# Substitutions in a minibinder against Enterococcus phage tail assembly chaperone G

The target is phage tail assembly chaperone G from Enterococcus.

Target sequence: MAIKIKFKLNGKNRTFTQQTINARKMRKLFKFYSDMSKVENGETTKSELDVLDDMLILVENFFDDQDVNFDNLLDGLEATELMPTLQDVFEQVAQLGQDEKKI

Starting binder sequence: MSEEEVEELREEALELADRIAELQDERMEELGGDPSRYKKSREFLKEAIRQLNGESLEEVVRRARRVLKEPKPSLVRIKMFVMSVAFLYMMQ

A model of the two together, with the target as the first chain:
């Protein structure tokens, strides 16, 4: 089970694939969820820009390919595609985690 | 919690999630995008909620109600809700 992300790099539409998500990568997802829950509960404050930045950093973390990074994501996605593209990655990771439990 | 209470929460969670998905589509249209871009994500959201236990459903309803308190919630706040459902599904 692999996760995929698509964005433009160097003028070309590219698809990047991450075959597996190891425990270190999953731990960062758990940390992100914990932090966002604190924001939602009012325990901390975080600007919408900071939340977006955290989402981008988390996506960067999921892929071993160094071309999947914060700056390339911001440069390679149209404004209307940024949030749905991040959401697609998170949904794929969630599905992968569920599928591994079924085995 | 009784099976009836869980199913009442599930129906409420599904209804609230549909309302949030409609807001997501409206925001996409406002930005000049195509709301059908979220079709697969909407299907994922519904299927995840159908499989959640009662404790997770309570959390989904609580979060959804918070998003819907605002007349025009930001796209980031909508995404935080959707990602929380995905996370709860994954952890179950």
């Amino acid at each position: 089970m692999a996760i995929k992300i698509k964005f433009k790099l160097n003028g070309k539409n590219r698809t990047f694939t991450q075959q597996t998500i190891n425990a270190r990568k999953m731990r960062k997802l758990f940390k992100f969820y914990s932090d966002m829950s604190k924001v939602e509960n009012g325990e901390t404050t975080k600007s919408e820009l900071d939340v977006l930045d955290d989402m981008l950093i988390l996506v960067e973390n999921f892929f071993d390919d160094q071309d999947v990074n914060f700056d390339n994501l911001l440069d390679g996605l149209e404004a209307t595609e940024l949030m749905p593209t991040l959401q697609d990655v998170f949904e794929q990771v969630a599905q992968l985690g569920q599928d591994e439990k079924k085995i | 919690m009784s099976e009836e209470e869980v199913e009442e929460l599930r129906e409420e969670a599904l209804e609230l999630a549909d309302r949030i998905a409609e807001l997501q589509d409206e925001r996409m249209e406002e930005l000049g995008g195509d709301p059908s871009r979220y079709k697969k994500s909407r299907e994922f959201l519904k299927e995840a909620i159908r499989q959640l236990n009662g404790e997770s459903l309570e959390e989904v309803v609580r979060r959804a109600r918070r998003v819907l308190k605002e007349p025009k919630p930001s796209l980031v706040r909508i995404k935080m809700f959707v990602m929380s459902v995905a996370f709860l599904y994954m952890m179950q």

All structures and binding effects described here are computed, not measured.

## Helix 4 and its neighbors

The first mutant combines M83I, F87G and Q92S, and its predicted effect on binding is strongly unfavorable. In the starting binder, which remains the template, helix 4 sets M83 against target F32, M55 and F90, and F87 against target F30 and Y33, while terminal Q92 makes little contact. The mutant cannot be placed reliably, so lost hydrophobic packing is only a possible cause.

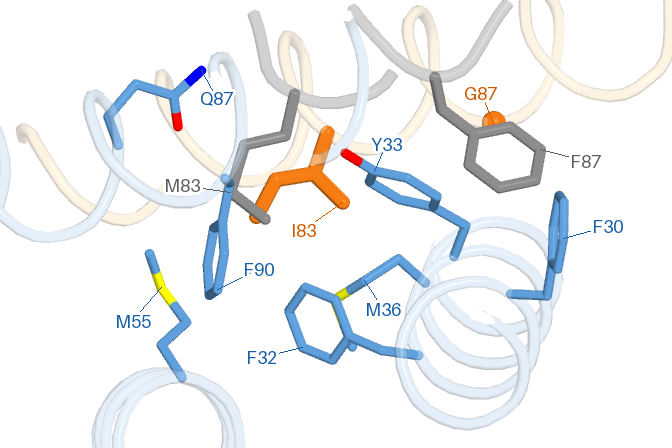
M83I and F87G near target F30, F32, Y33 and F90, with old side chains gray, new ones orange and target residues blue. The close-ups each come from a single predicted structure, whose polar contacts are dashed; the discussion ignores those that don't recur across predictions.

Swapping in F44S, R66S and Y89S is predicted to leave a much weaker binder. S44 on helix 2 gains a hydrogen bond to target E91, but helix 3 loses the R66 salt bridge to target E40, and S89 only grazes target Q98, which the tyrosine engaged. Serine may be too short to replace these side chains.

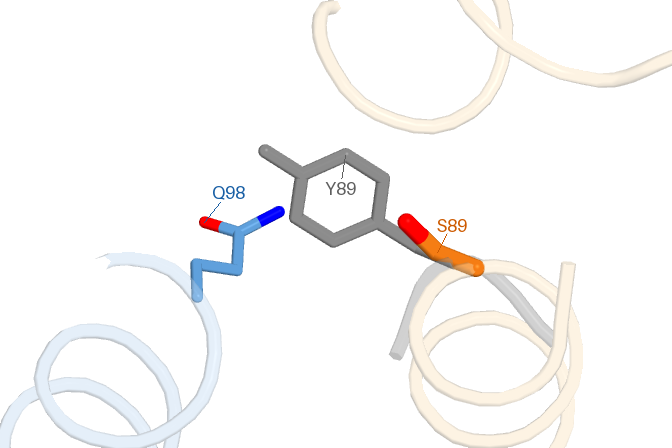
Y89S beside target Q98, with the old binder overlaid on the new pose.

Once R62K, F87G and M90L are made, the binder is expected to grip more tightly than the template. K62 loses the links to target E40 and N41, G87 gives up aromatic packing, and L90 rests on target F30 and Y33, a smaller patch than methionine covered. The pose shifts and binder S41 gains a hydrogen bond to target Q87, so repositioning may outweigh the losses. This mutant becomes the template.

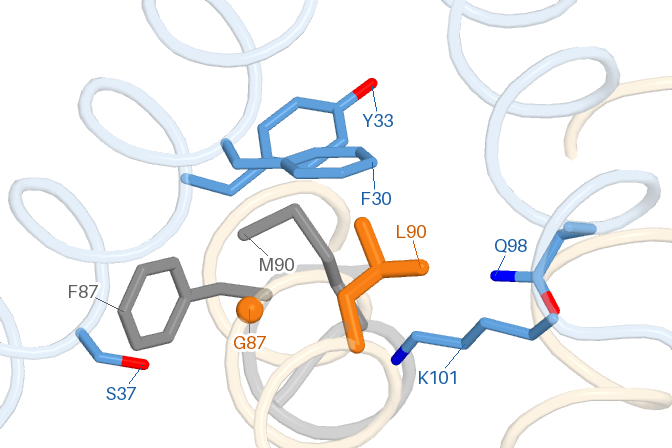
M90L and F87G near target F30, Y33 and S37, with the old binder overlaid on the new pose.

In silico, K40R, L75F and M83Q should sharply lower affinity. R40 stays peripheral, and F75 gains contact with target M83. Binder Q83 keeps methionine's neighbors, target F32, Y33, M36 and F90, which suggests a cost for burying a polar amide among nonpolar groups.

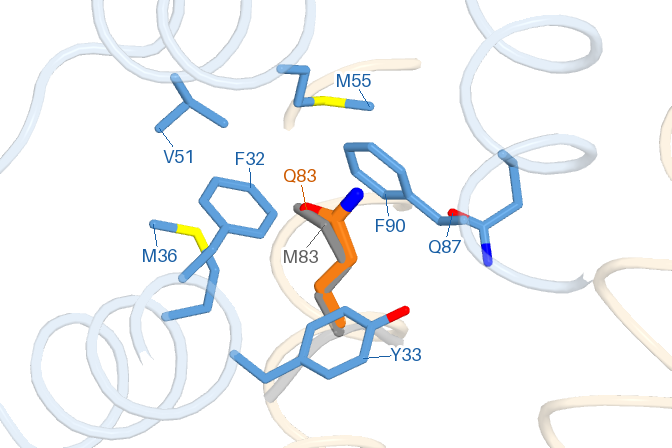
M83Q among target F32, Y33, M36 and F90.

## Contacts around the target's acidic residues

For E59D with R77I, the computed call is strongly unfavorable. In the template, E59 only brushes target N41, whereas R77 on helix 4 forms a salt bridge with target E40. Isoleucine cannot supply that charge, but the mutant's placement is too uncertain to confirm this explanation.

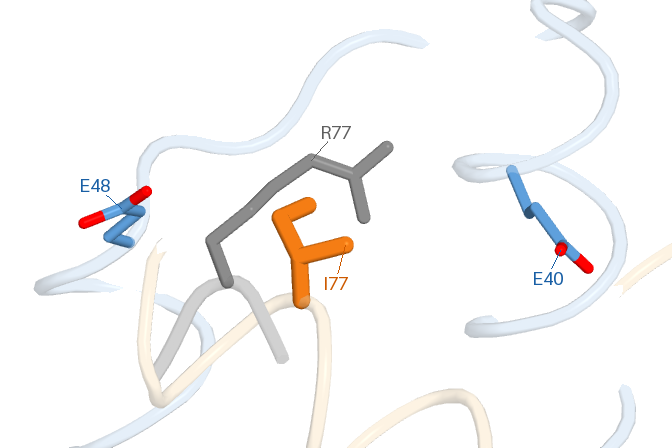
R77I near target E40 and E48.

Introducing M28Q and V76I is expected to weaken binding greatly. Q28 on helix 1 gains a hydrogen bond to the backbone of target T80, and I76 meets target E48 and V51 as valine did. Packing elsewhere is both gained and lost, and the contacts do not explain so large a drop.

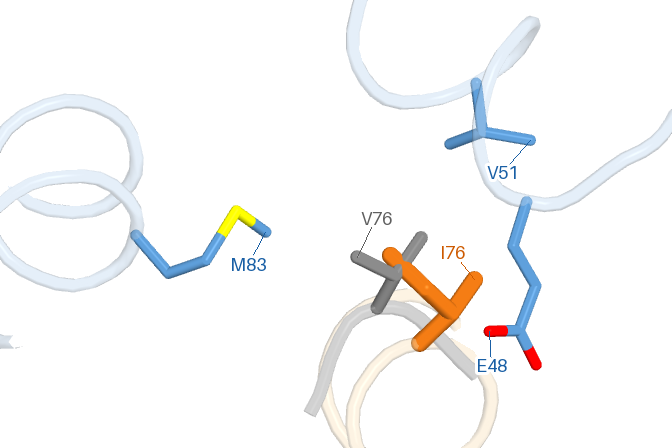
V76I beside target E48, V51 and M83.

With R66P, S74T and L90F, the modelled grip is far looser than the template's. Loop residue T74 preserves the hydrogen bond to target E48, and F90 extends leucine's contacts to target A94 and Q98. P66, however, loses the salt bridge and backbone hydrogen bond to target E40, and proline may also distort helix 3.

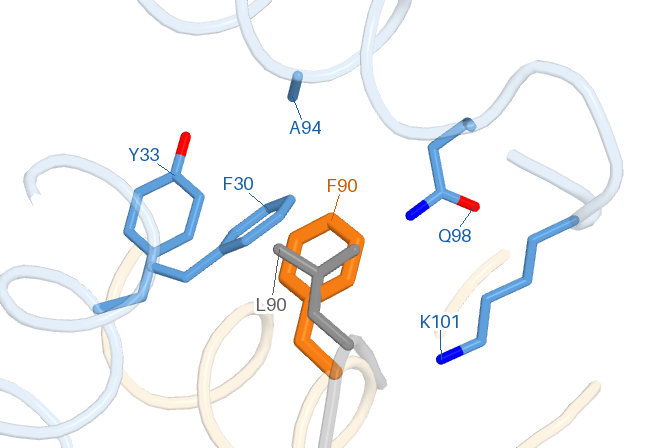
L90F among target F30, Y33, A94 and Q98.

By computation, R37H, Y89W and Q92D should reduce affinity substantially. W89 gains contact with target Q98, and position 92 stays unengaged. On helix 2, H37 still touches target P84 but loses arginine's salt bridges to target E81 and D88, plausibly because histidine is shorter and mostly uncharged.

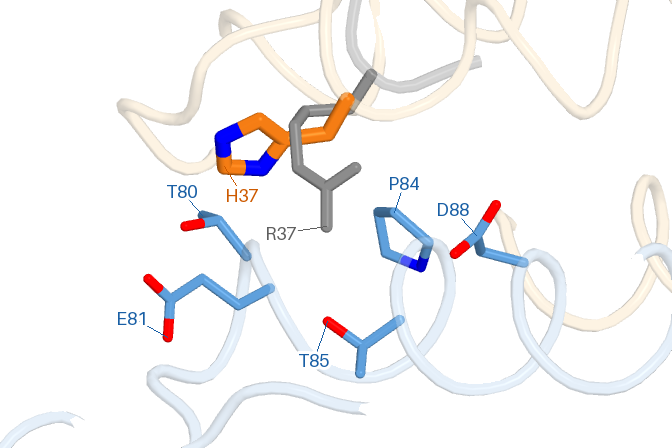
R37H near target E81, P84 and D88.

The combination of R63Q, K79S and A86Q receives a favorable binding prediction and becomes the template. Q63 stays against target E40 but drops hydrogen bonds to target S37 and N41. S79 keeps the hydrogen bond to target Q87 without lysine's packing, and Q86 contacts target Y33 as alanine did. Binder F44 regains target E91, although the contacts offer no clear reason for the improvement.

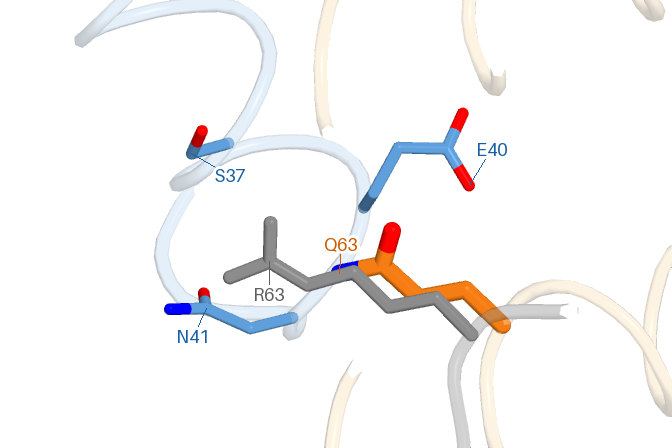
R63Q near target S37, E40 and N41.

Swapping in V76F and M80R gives a weaker predicted binder. F76 adds target V51 to valine's contacts, while R80 trades that residue for target M36 and a salt bridge with target E40. Binder S74 loses its hydrogen bond to target E48, perhaps because the larger side chains crowd the start of helix 4.

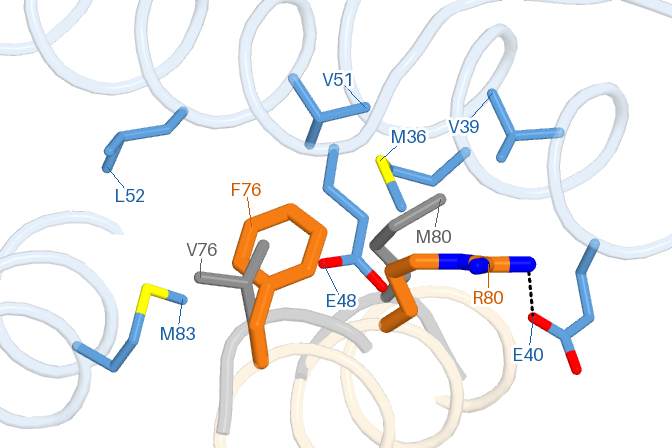
V76F and M80R near target M36, E40, E48 and V51.

## Helix 2 and the flank of helix 4

Once Y38T, Q63K and S84R are made, the binder is expected to hold more loosely than the template. K63 and R84 both turn packing against target E40 into salt bridges, but T38 loses the tyrosine's contact with target P84. Binder E59 also comes close to the like-charged target E40, so repulsion and lost packing may offset the new attraction.

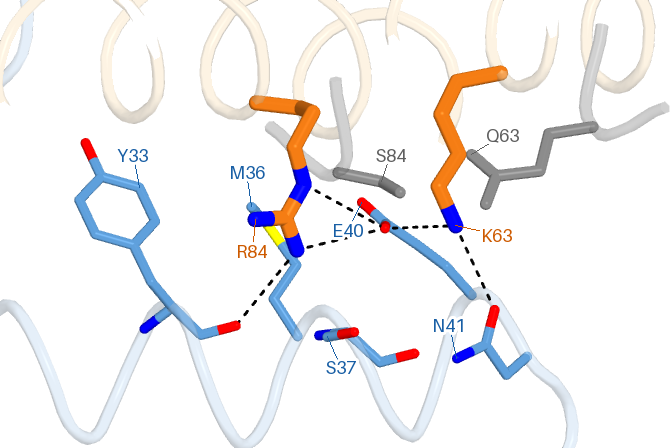
S84R and Q63K near target Y33, E40 and N41.

In silico, Y38L, S84M and L88N should lower affinity markedly. L38 retains contact with target P84. On helix 4, M84 loses serine's packing against target M36 and E40, and neither M84 nor N88 keeps its backbone hydrogen bond to target S37. This flank may therefore sit less well.

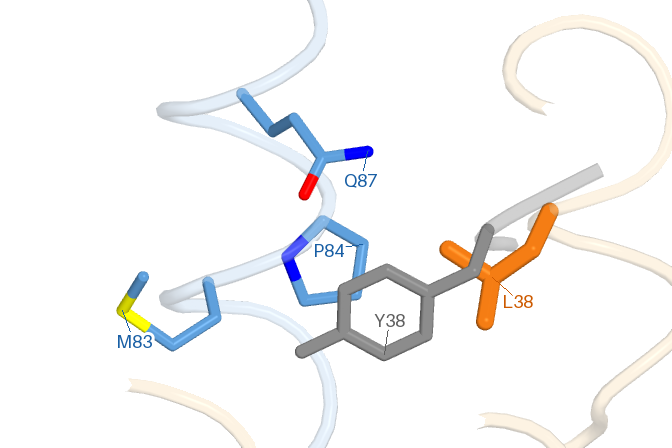
Y38L beside target M83, P84 and Q87.

The computed verdict on L31A, S41Y and R77N is strongly unfavorable. A31 largely withdraws from target T80, and neutral N77 loses the salt bridge to target E40. Y41 exchanges serine's hydrogen bonds to target Q87 and E91 for bonds to target D88 and added packing, which apparently do not compensate.

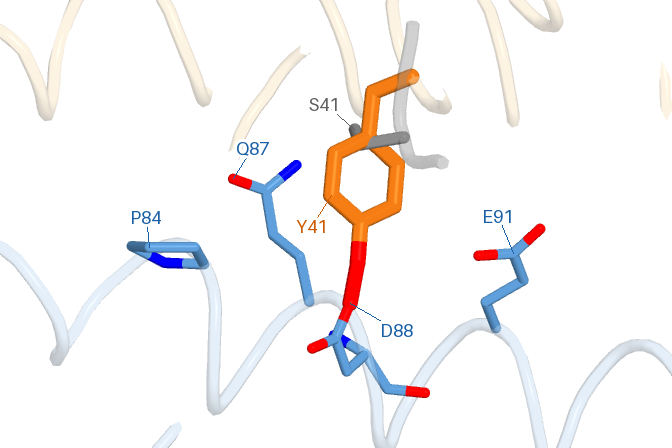
S41Y near target Q87, D88 and E91.

Introducing S41N and R77K is predicted to leave a weaker binder. N41 hydrogen bonds to target D88 in place of Q87 while keeping target E91. K77 retains a positive charge but not the salt bridge to target E40, suggesting that arginine's reach or shape matters.

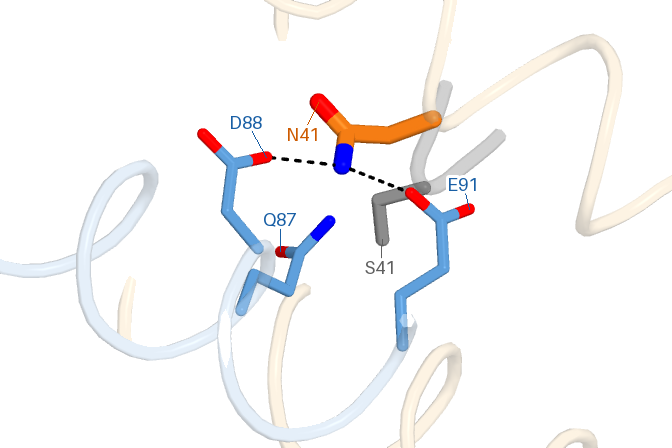
S41N near target Q87, D88 and E91.

## The hydrophobic center and its edges

With G33Y and M83I, the modelled grip is much looser than the template's. Binder Y33 settles against target T80, while binder M28 and L31 lose their hold on it. I83 keeps target M36, M55 and F90 but exchanges target F32 and Y33 for Q87. Replacing a flexible loop glycine may displace helix 1, although neither substitution is tested alone.

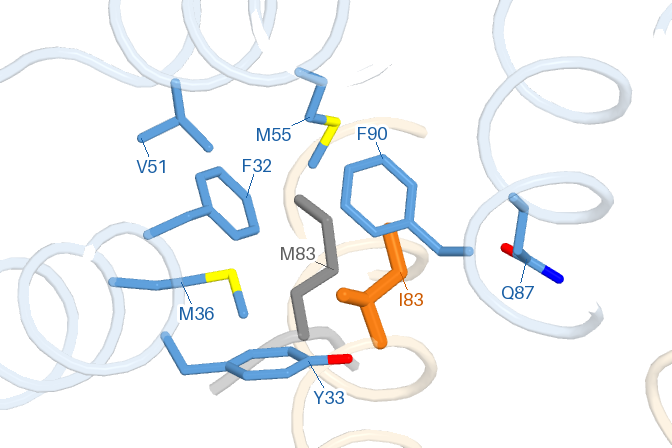
M83I among target F32, Y33, M36, M55 and F90.

By computation, Y38L with L88H should lower affinity. L38 again preserves contact with target P84, while H88 loses the backbone hydrogen bond to target S37. Binder M28 and L31 also leave target T80, so the cost may be spread across both edges.

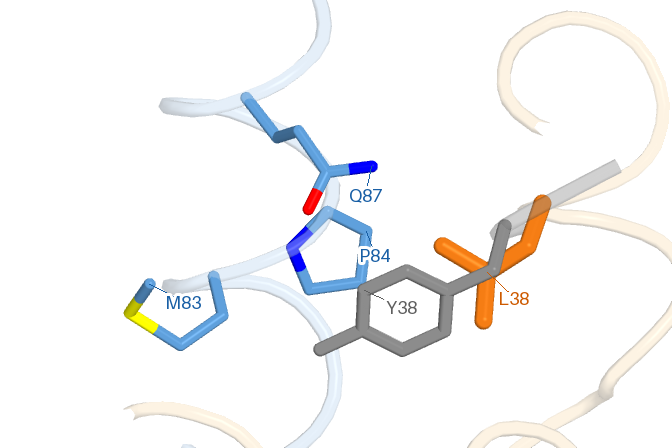
Y38L near target P84 and Q87.

For M83I with Q92S, the predicted effect is favorable, and both are kept. I83 again leaves target F32 and Y33 and lies against target M36, M55, Q87 and F90. Where Q92 had no stable partner, S92 hydrogen bonds to target Q98 and, through the backbone, K101, possibly securing the binder's terminus. All of the first mutant's substitutions are now present, so their effect appears to depend on the surrounding sequence.

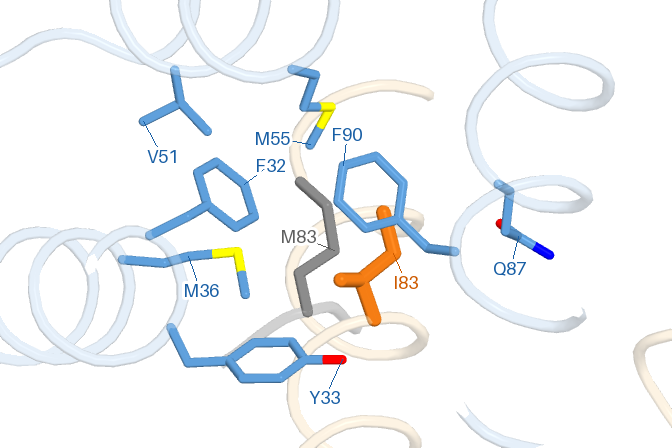
M83I among target M36, M55, Q87 and F90.

## The whole interface

The best design carries R62K, R63Q, K79S, M83I, A86Q, F87G, M90L and Q92S. Its interface is modelled with confidence, and it is predicted to bind far better than the starting binder.

Final sequence: MSEEEVEELREEALELADRIAELQDERMEELGGDPSRYKKSREFLKEAIRQLNGESLEEVVKQARRVLKEPKPSLVRISMFVISVQGLYLMS

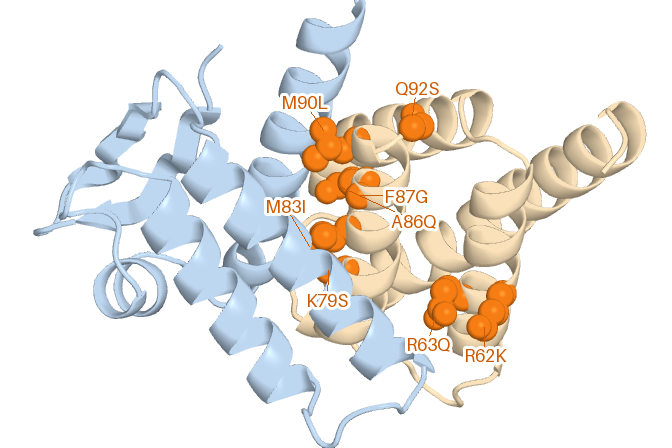
The final complex, with the target pale blue, the binder pale orange and side chains that differ from the start as orange spheres.

The predictions favor a nonpolar face on helix 4, with binder M80, I83, L90 and M91 covering the target surface formed by F30, Y33, M36, V51, M55 and F90. Around it, they favor small hydrogen bonding residues: binder S41 and S79 for target Q87, S74 for target E48, and S92 for target Q98. They also favor keeping arginine at binder position 37, facing target E81 and D88, and at 66 and 77, near target E40 and E48. Binder M28, L31 and Y38 supply packing over target T80 and P84.

Because the substitutions come in groups, advice on any single position is an inference. The predictions disfavor mutants that put polar or charged side chains at binder positions 80 or 83, replace those arginines, enlarge G33, S41, V76 or S84, or replace Y38 or L88. Added bulk or a new salt bridge does not reliably improve predicted binding when established contacts are lost elsewhere.